# Fitting a minibinder to a putative Streptomyces Zn-dependent protease

The binder covered a patch of helices and loops on a putative Zn-dependent protease from Streptomyces, where arginines and glutamates lie among tyrosines. All structures and binding outcomes here were computed, and none was checked by experiment.

Target sequence: MPLTDTLARVDADLTAGRVPVARQRLRGLVSSFPNDLMLRRRLAEVYRLYGEPAEAGRWMYLERDRDTAEAAAFEATYRTAPQRMRALAWRGPESLAGTTFARE

Starting 84-residue binder: SNVNVKGVLFELLDLAEELAENEEDEEKAEAIIQEKMEEARKGDIDDLDEIAEVLNSFVDDVKDLFSEESMEKIKELIEESLNS

Initially, the binder's N-terminal loop lay against target T77 and R79, helix 1 offered acidic side chains to several target arginines, and helix 2 reached target Q24 and Y50. Each variant was made from the parent sequence, meaning the best design at that point.

## Helix 1 and its neighbour, helix 2

The G7A form of the binder was predicted to grip the target far less tightly and was dropped. G7, in helix 1, just brushed target T77, Y78 and Q83, and the alanine variant could not be placed reliably. Glycine lets a helix approach closely, so even a methyl group may have been too much.

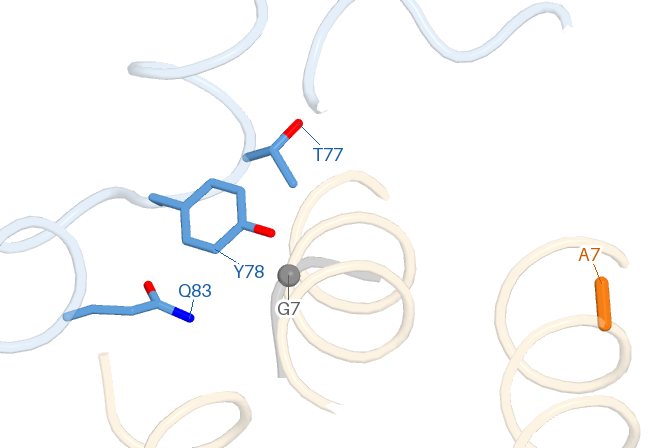
G7A is overlaid on the parent pose, with the old residue gray, the new one orange and target T77, Y78 and Q83 blue. Here and below, any dashes link polar atoms that lie close in one sampled model; a bond that most other predictions lack is treated as absent in the text.

With E17G, the binder was expected to outperform the parent sequence, and the mutation was kept. Helix 1 gave up a salt bridge to target R23, while binder N2 gained packing against target T80. Glycine made no lasting contact itself, so any benefit was probably indirect.

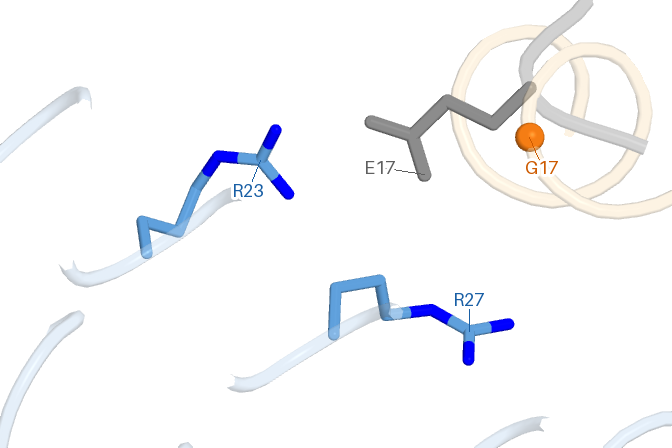
E17G is shown beside target R23 and R27.

E23D+E30D was computed as likely tighter than the parent, and both helix 2 mutations were carried forward. Binder position 23 stayed out of steady contact, and the shorter D30 retained the salt bridge to target R23. Binder N2 and G7 gained backbone hydrogen bonds to target Q83 and Y78, respectively, suggesting better seating that neither mutation could claim alone.

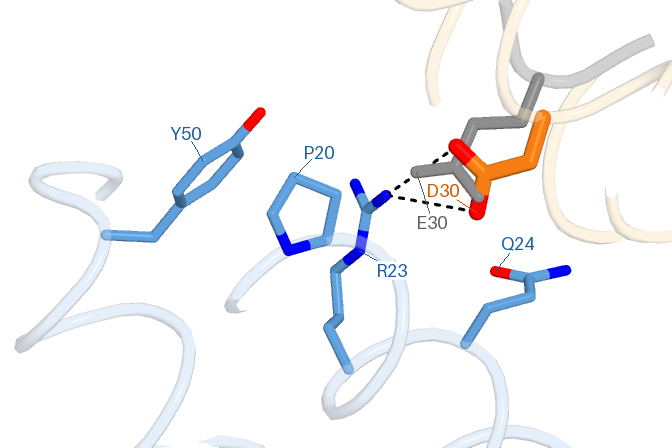
E30D is shown with target P20, R23, Q24 and Y50.

The F10Y+Q34R form had a far weaker predicted grip and was discarded. In helix 1, tyrosine preserved the packing against target Y47, E52 and E55 and added a hydrogen bond to E52. In helix 2, arginine lost glutamine's hydrogen bond to target Y50. The new backbone bonds from binder N2 and G7 also vanished, but the blame could not be divided between the mutations.

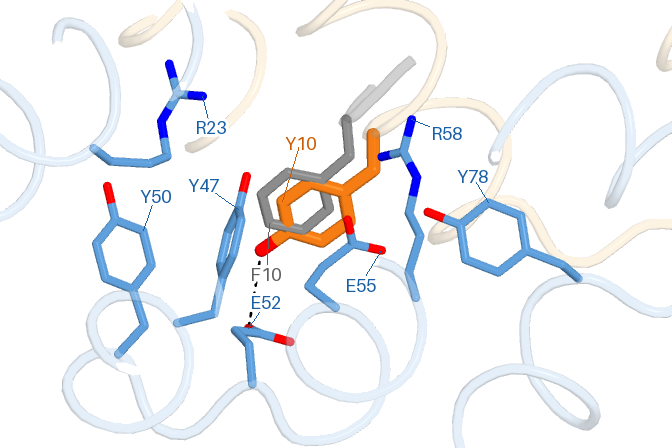
F10Y is shown among target Y47, E52, E55 and Y78.

Against E18R, the parent remained by far the better predicted binder. E18 in helix 1 had hydrogen-bonded to target S31 and rested against target W90; with arginine, no dependable binding mode emerged. A long cation may have fitted poorly beside this arginine-rich surface, at least as this parent sat.

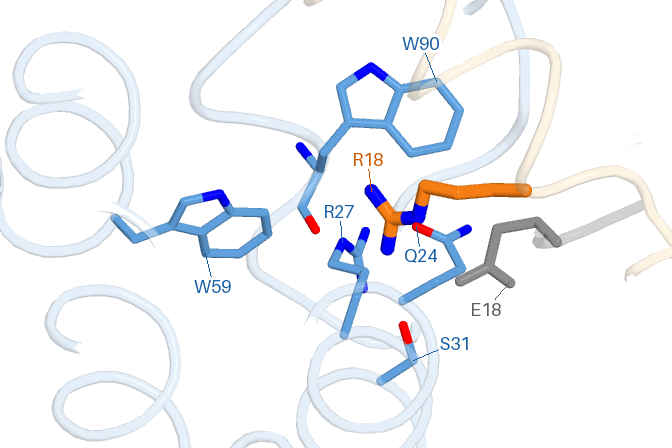
E18R is overlaid on the parent pose near target R27, S31 and W90.

L13W was modelled as likely looser than the parent and was not kept. Leucine in helix 1 had touched target R23, and the larger indole also reached target Y47 and Y50. However, binder N2 and G7 lost their backbone bonds and binder F10 left target Y47. In this setting, accommodating the ring apparently cost more than it returned.

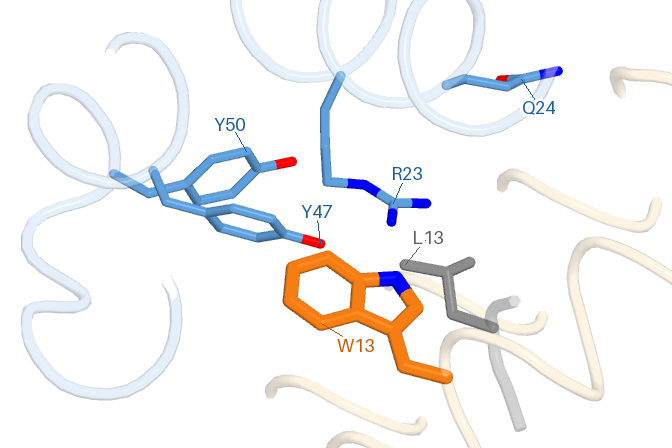
L13W is shown with target R23, Q24, Y47 and Y50.

The L15G form was predicted to hold the target far less tightly, so leucine stayed. L15 had leaned on target W90, and without it the binder found no convincing placement. Glycine removes a hydrophobic side chain and could also have destabilized helix 1.

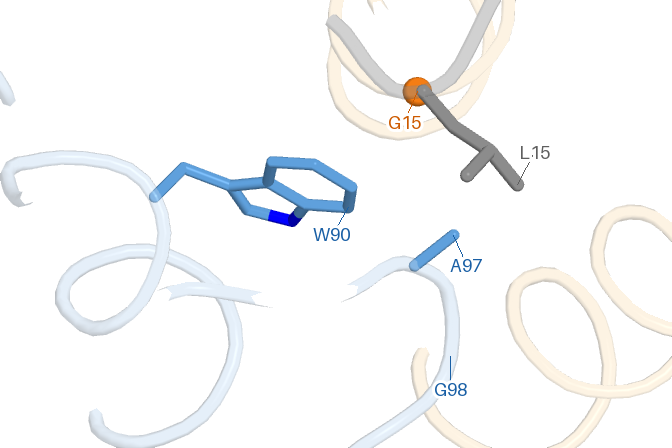
L15G is overlaid on the parent pose beside target W90, A97 and G98.

## The N-terminal loop and the interface edges

S1K+E18Y left the parent in place as much the stronger predicted binder. The binder's first residue lost its backbone hydrogen bond to target R79, while position 18 exchanged target S31 and W90 for packing against P93. Contacts changed at both ends of helix 1, so either mutation could have been responsible.

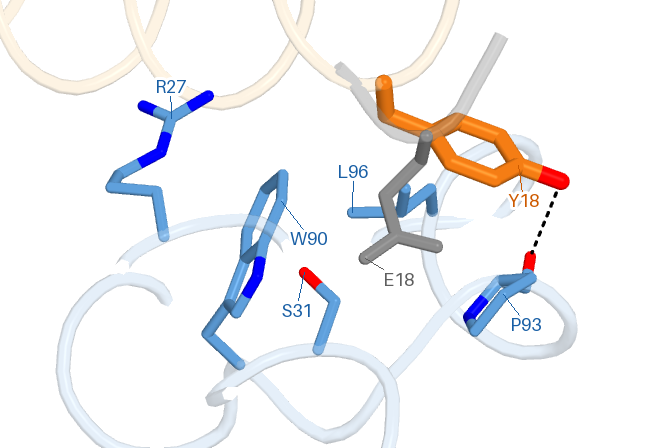
E18Y is shown near target S31, W90 and P93.

N4Q came out as likely far looser in the prediction and was rejected. The loop asparagine had nestled against target T77, whereas the variant bound in a different orientation, with glutamine only grazing target V21, Q24 and R25. Since both side chains carry an amide, the added length was the likely problem.

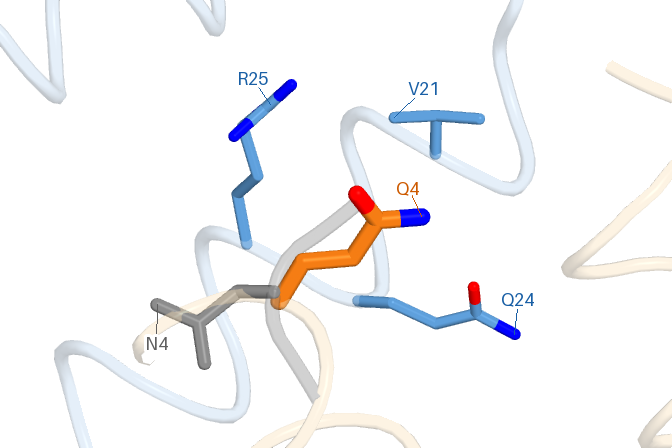
N4Q is shown near target V21, Q24 and R25, with the parent overlaid on the variant's pose.

## Helix 2 along target P20 and Y50

The E26I+Q34R form was predicted to grip more tightly and became the parent. Isoleucine surrendered a hydrogen bond to target Q24 but packed against both Q24 and P20, whose nonpolar ring suits a branched hydrocarbon. Binder position 34 lost its bond to target Y50, binder D23 reached target V21, and binder E18 left target W90. The new packing was a plausible explanation, although I26 was never tested alone.

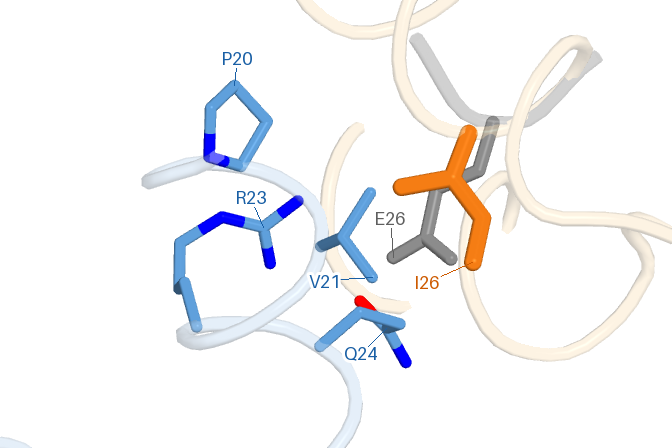
E26I is shown with target P20, V21, R23 and Q24, with the parent overlaid on the variant's pose.

Compared with D30L+L77R, the parent was expected to bind far better and was retained. Binder D30 had packed against target P20 and hydrogen-bonded to target Y50, a bond that leucine's side chain cannot make. L77, in helix 4, had no stable target contact, but a charge there might have disturbed the binder's fold. The variant gave no trustworthy complex, and the two effects remained unseparated.

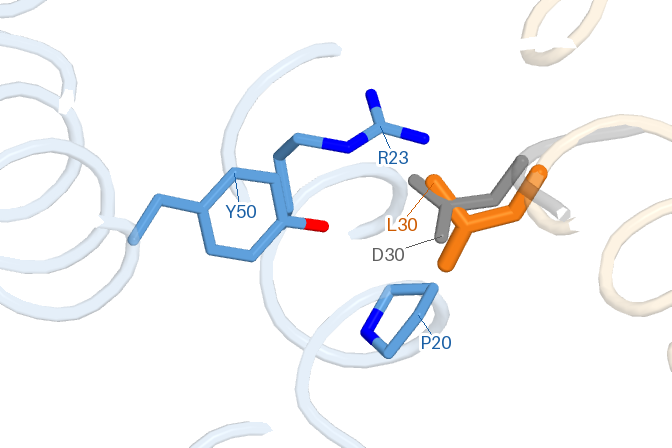
D30L is overlaid on the parent pose beside target P20, R23 and Y50.

## Where both helices meet the target

L13W, tried on the updated parent, was computed as likely tighter and was adopted. Where leucine had touched only target R23, tryptophan packed against target R23, Y47, Y50 and E52 and made a backbone hydrogen bond to R23. Binder F10 left target Y47 but gained A54, T77 and Y78. Only E26I+Q34R distinguished this background from the earlier attempt, so that pair presumably positioned the binder to accommodate the ring.

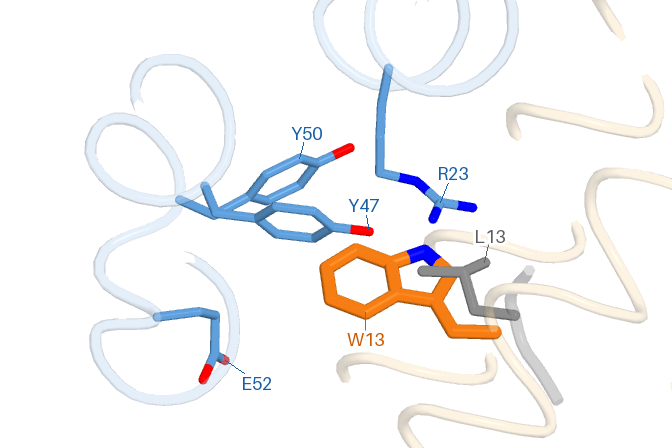
L13W is shown among target R23, Y47, Y50 and E52.

The W13D form had a weaker predicted grip, and tryptophan stayed. Aspartate formed a salt bridge with target R23 but abandoned the tyrosine packing, and binder D14 lost its own bridge to that arginine. A small charged group evidently could not replace the broad ring.

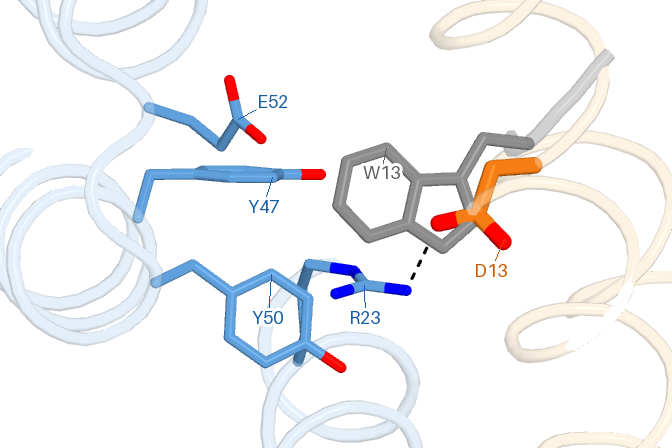
W13D is shown with target R23, Y47, Y50 and E52.

With E18R+R34E, the binder was expected roughly to match the parent, which was retained. Binder position 18 only skimmed target Q24 with either charge, and position 34 lay against target Y50 either way. E18 had already lost its earlier contacts, which may explain why arginine was now tolerated, though compensation by R34E was also possible.

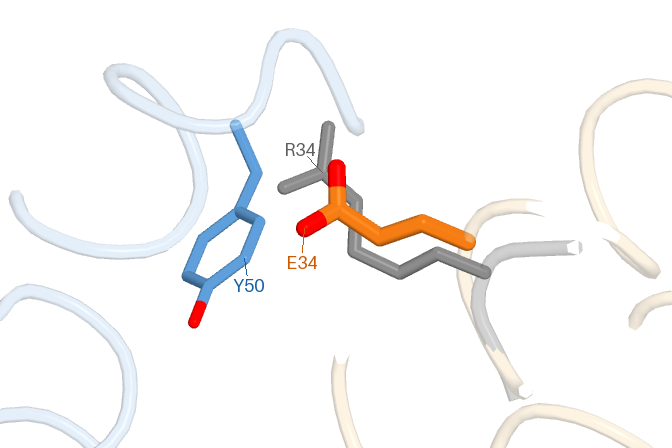
R34E is shown beside target Y50.

D23E+M37L was modelled as likely tighter and became the parent. In helix 2, position 23 still met target V21, and position 37 still made only glancing contact with target E52. These local contacts did not explain the gain, although binder S1 and N4 recovered hydrogen bonds to target R79 and A76, respectively.

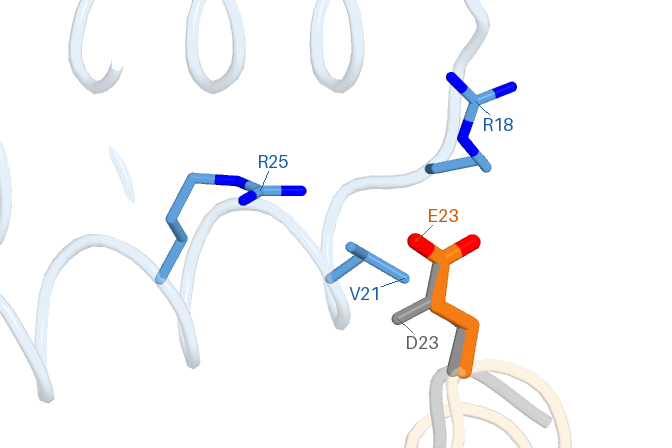
D23E is shown near target R18, V21 and R25.

## Helix 1 between target E52 and Y78

The F10Q+R34T form was predicted to grip far less tightly and was dropped. Binder F10 had spanned target E52, A54, E55, T77 and Y78, whereas glutamine only hydrogen-bonded to E52 and touched E55. Threonine preserved the contact with target Y50, making the missing ring the likelier, though unproven, cause.

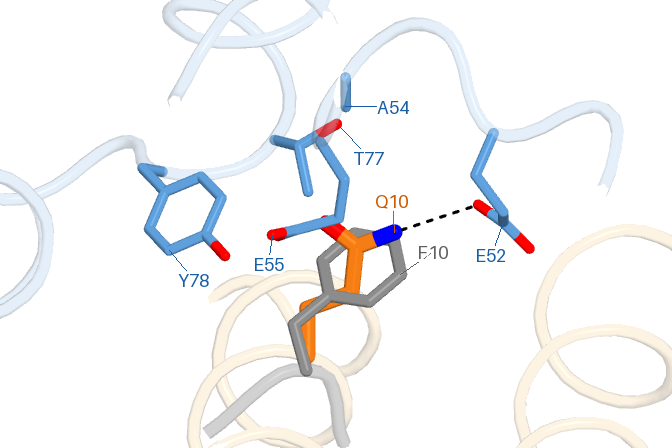
F10Q is shown with target E52, A54, E55, T77 and Y78.

Against F10L, the parent remained the better predicted binder. Leucine reached only target E55 and Y78, and binder S1, N2 and V3 lost their backbone bonds to the target. Hydrophobicity alone seemed insufficient without the reach of a flat ring.

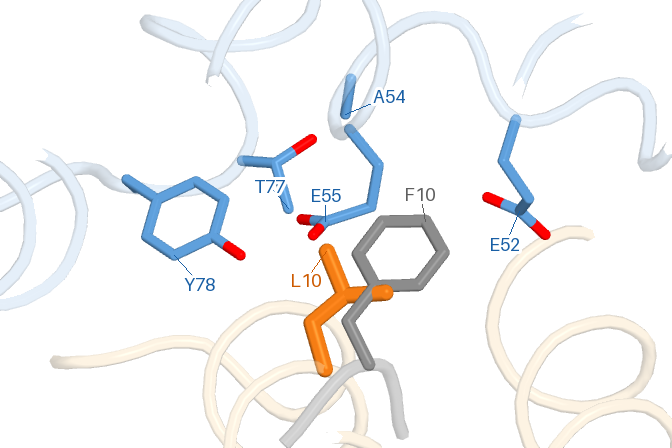
F10L is shown among target E52, A54, E55, T77 and Y78.

F10Y+G43K was computed as likely on par with the parent and was not adopted. Tyrosine kept all of phenylalanine's packing and added a hydrogen bond to target E52, while binder loop position 43 stayed clear of the target. The hydroxyl appeared tolerable in this background, its bond perhaps just repaying the cost of shedding water.

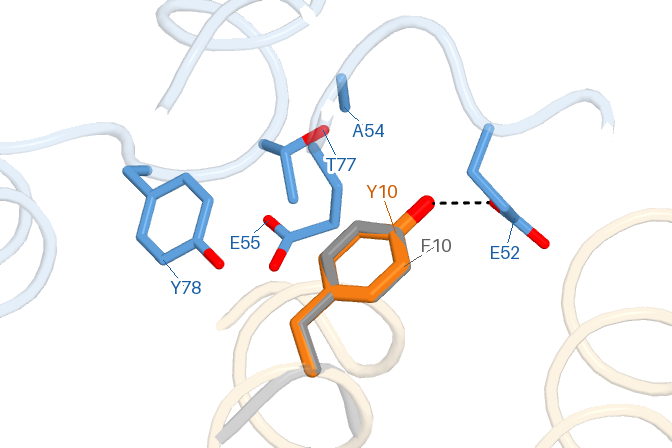
F10Y is shown beside target E52, A54, E55, T77 and Y78.

## The interface as a whole

The best design was the one reached with D23E+M37L, and it was predicted to bind far better than the start. Overall it carried L13W+E17G+E26I+E30D+Q34R+M37L, since position 23 had returned to glutamate.

Final sequence: SNVNVKGVLFELWDLAGELAENEEDIEKADAIIREKLEEARKGDIDDLDEIAEVLNSFVDDVKDLFSEESMEKIKELIEESLNS

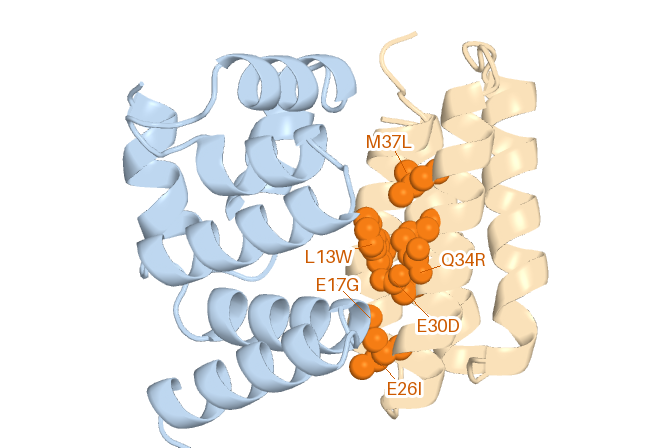
The final complex is shown with the target pale blue, the binder pale orange and side chains that differ from the start as orange spheres.

The predictions favored an aromatic centre on helix 1: phenylalanine at binder position 10, with tyrosine tolerated in one setting, and tryptophan at 13 once E26I+Q34R was present. Acidic residues flanked it, with binder E11 pairing with target R86 and binder D14 with target R23, R27 and R58, though neither was mutated. On helix 2, the favored combination put nonpolar I26 against target P20 and short, acidic D30 against target Y50.

The predictions also favored keeping binder G7 for its small size, L15 for its hydrophobic bulk, and N4 within a loop held by backbone hydrogen bonds. They argued against removing either central ring, and against assuming that an extra salt bridge or hydrogen bond would improve the fit.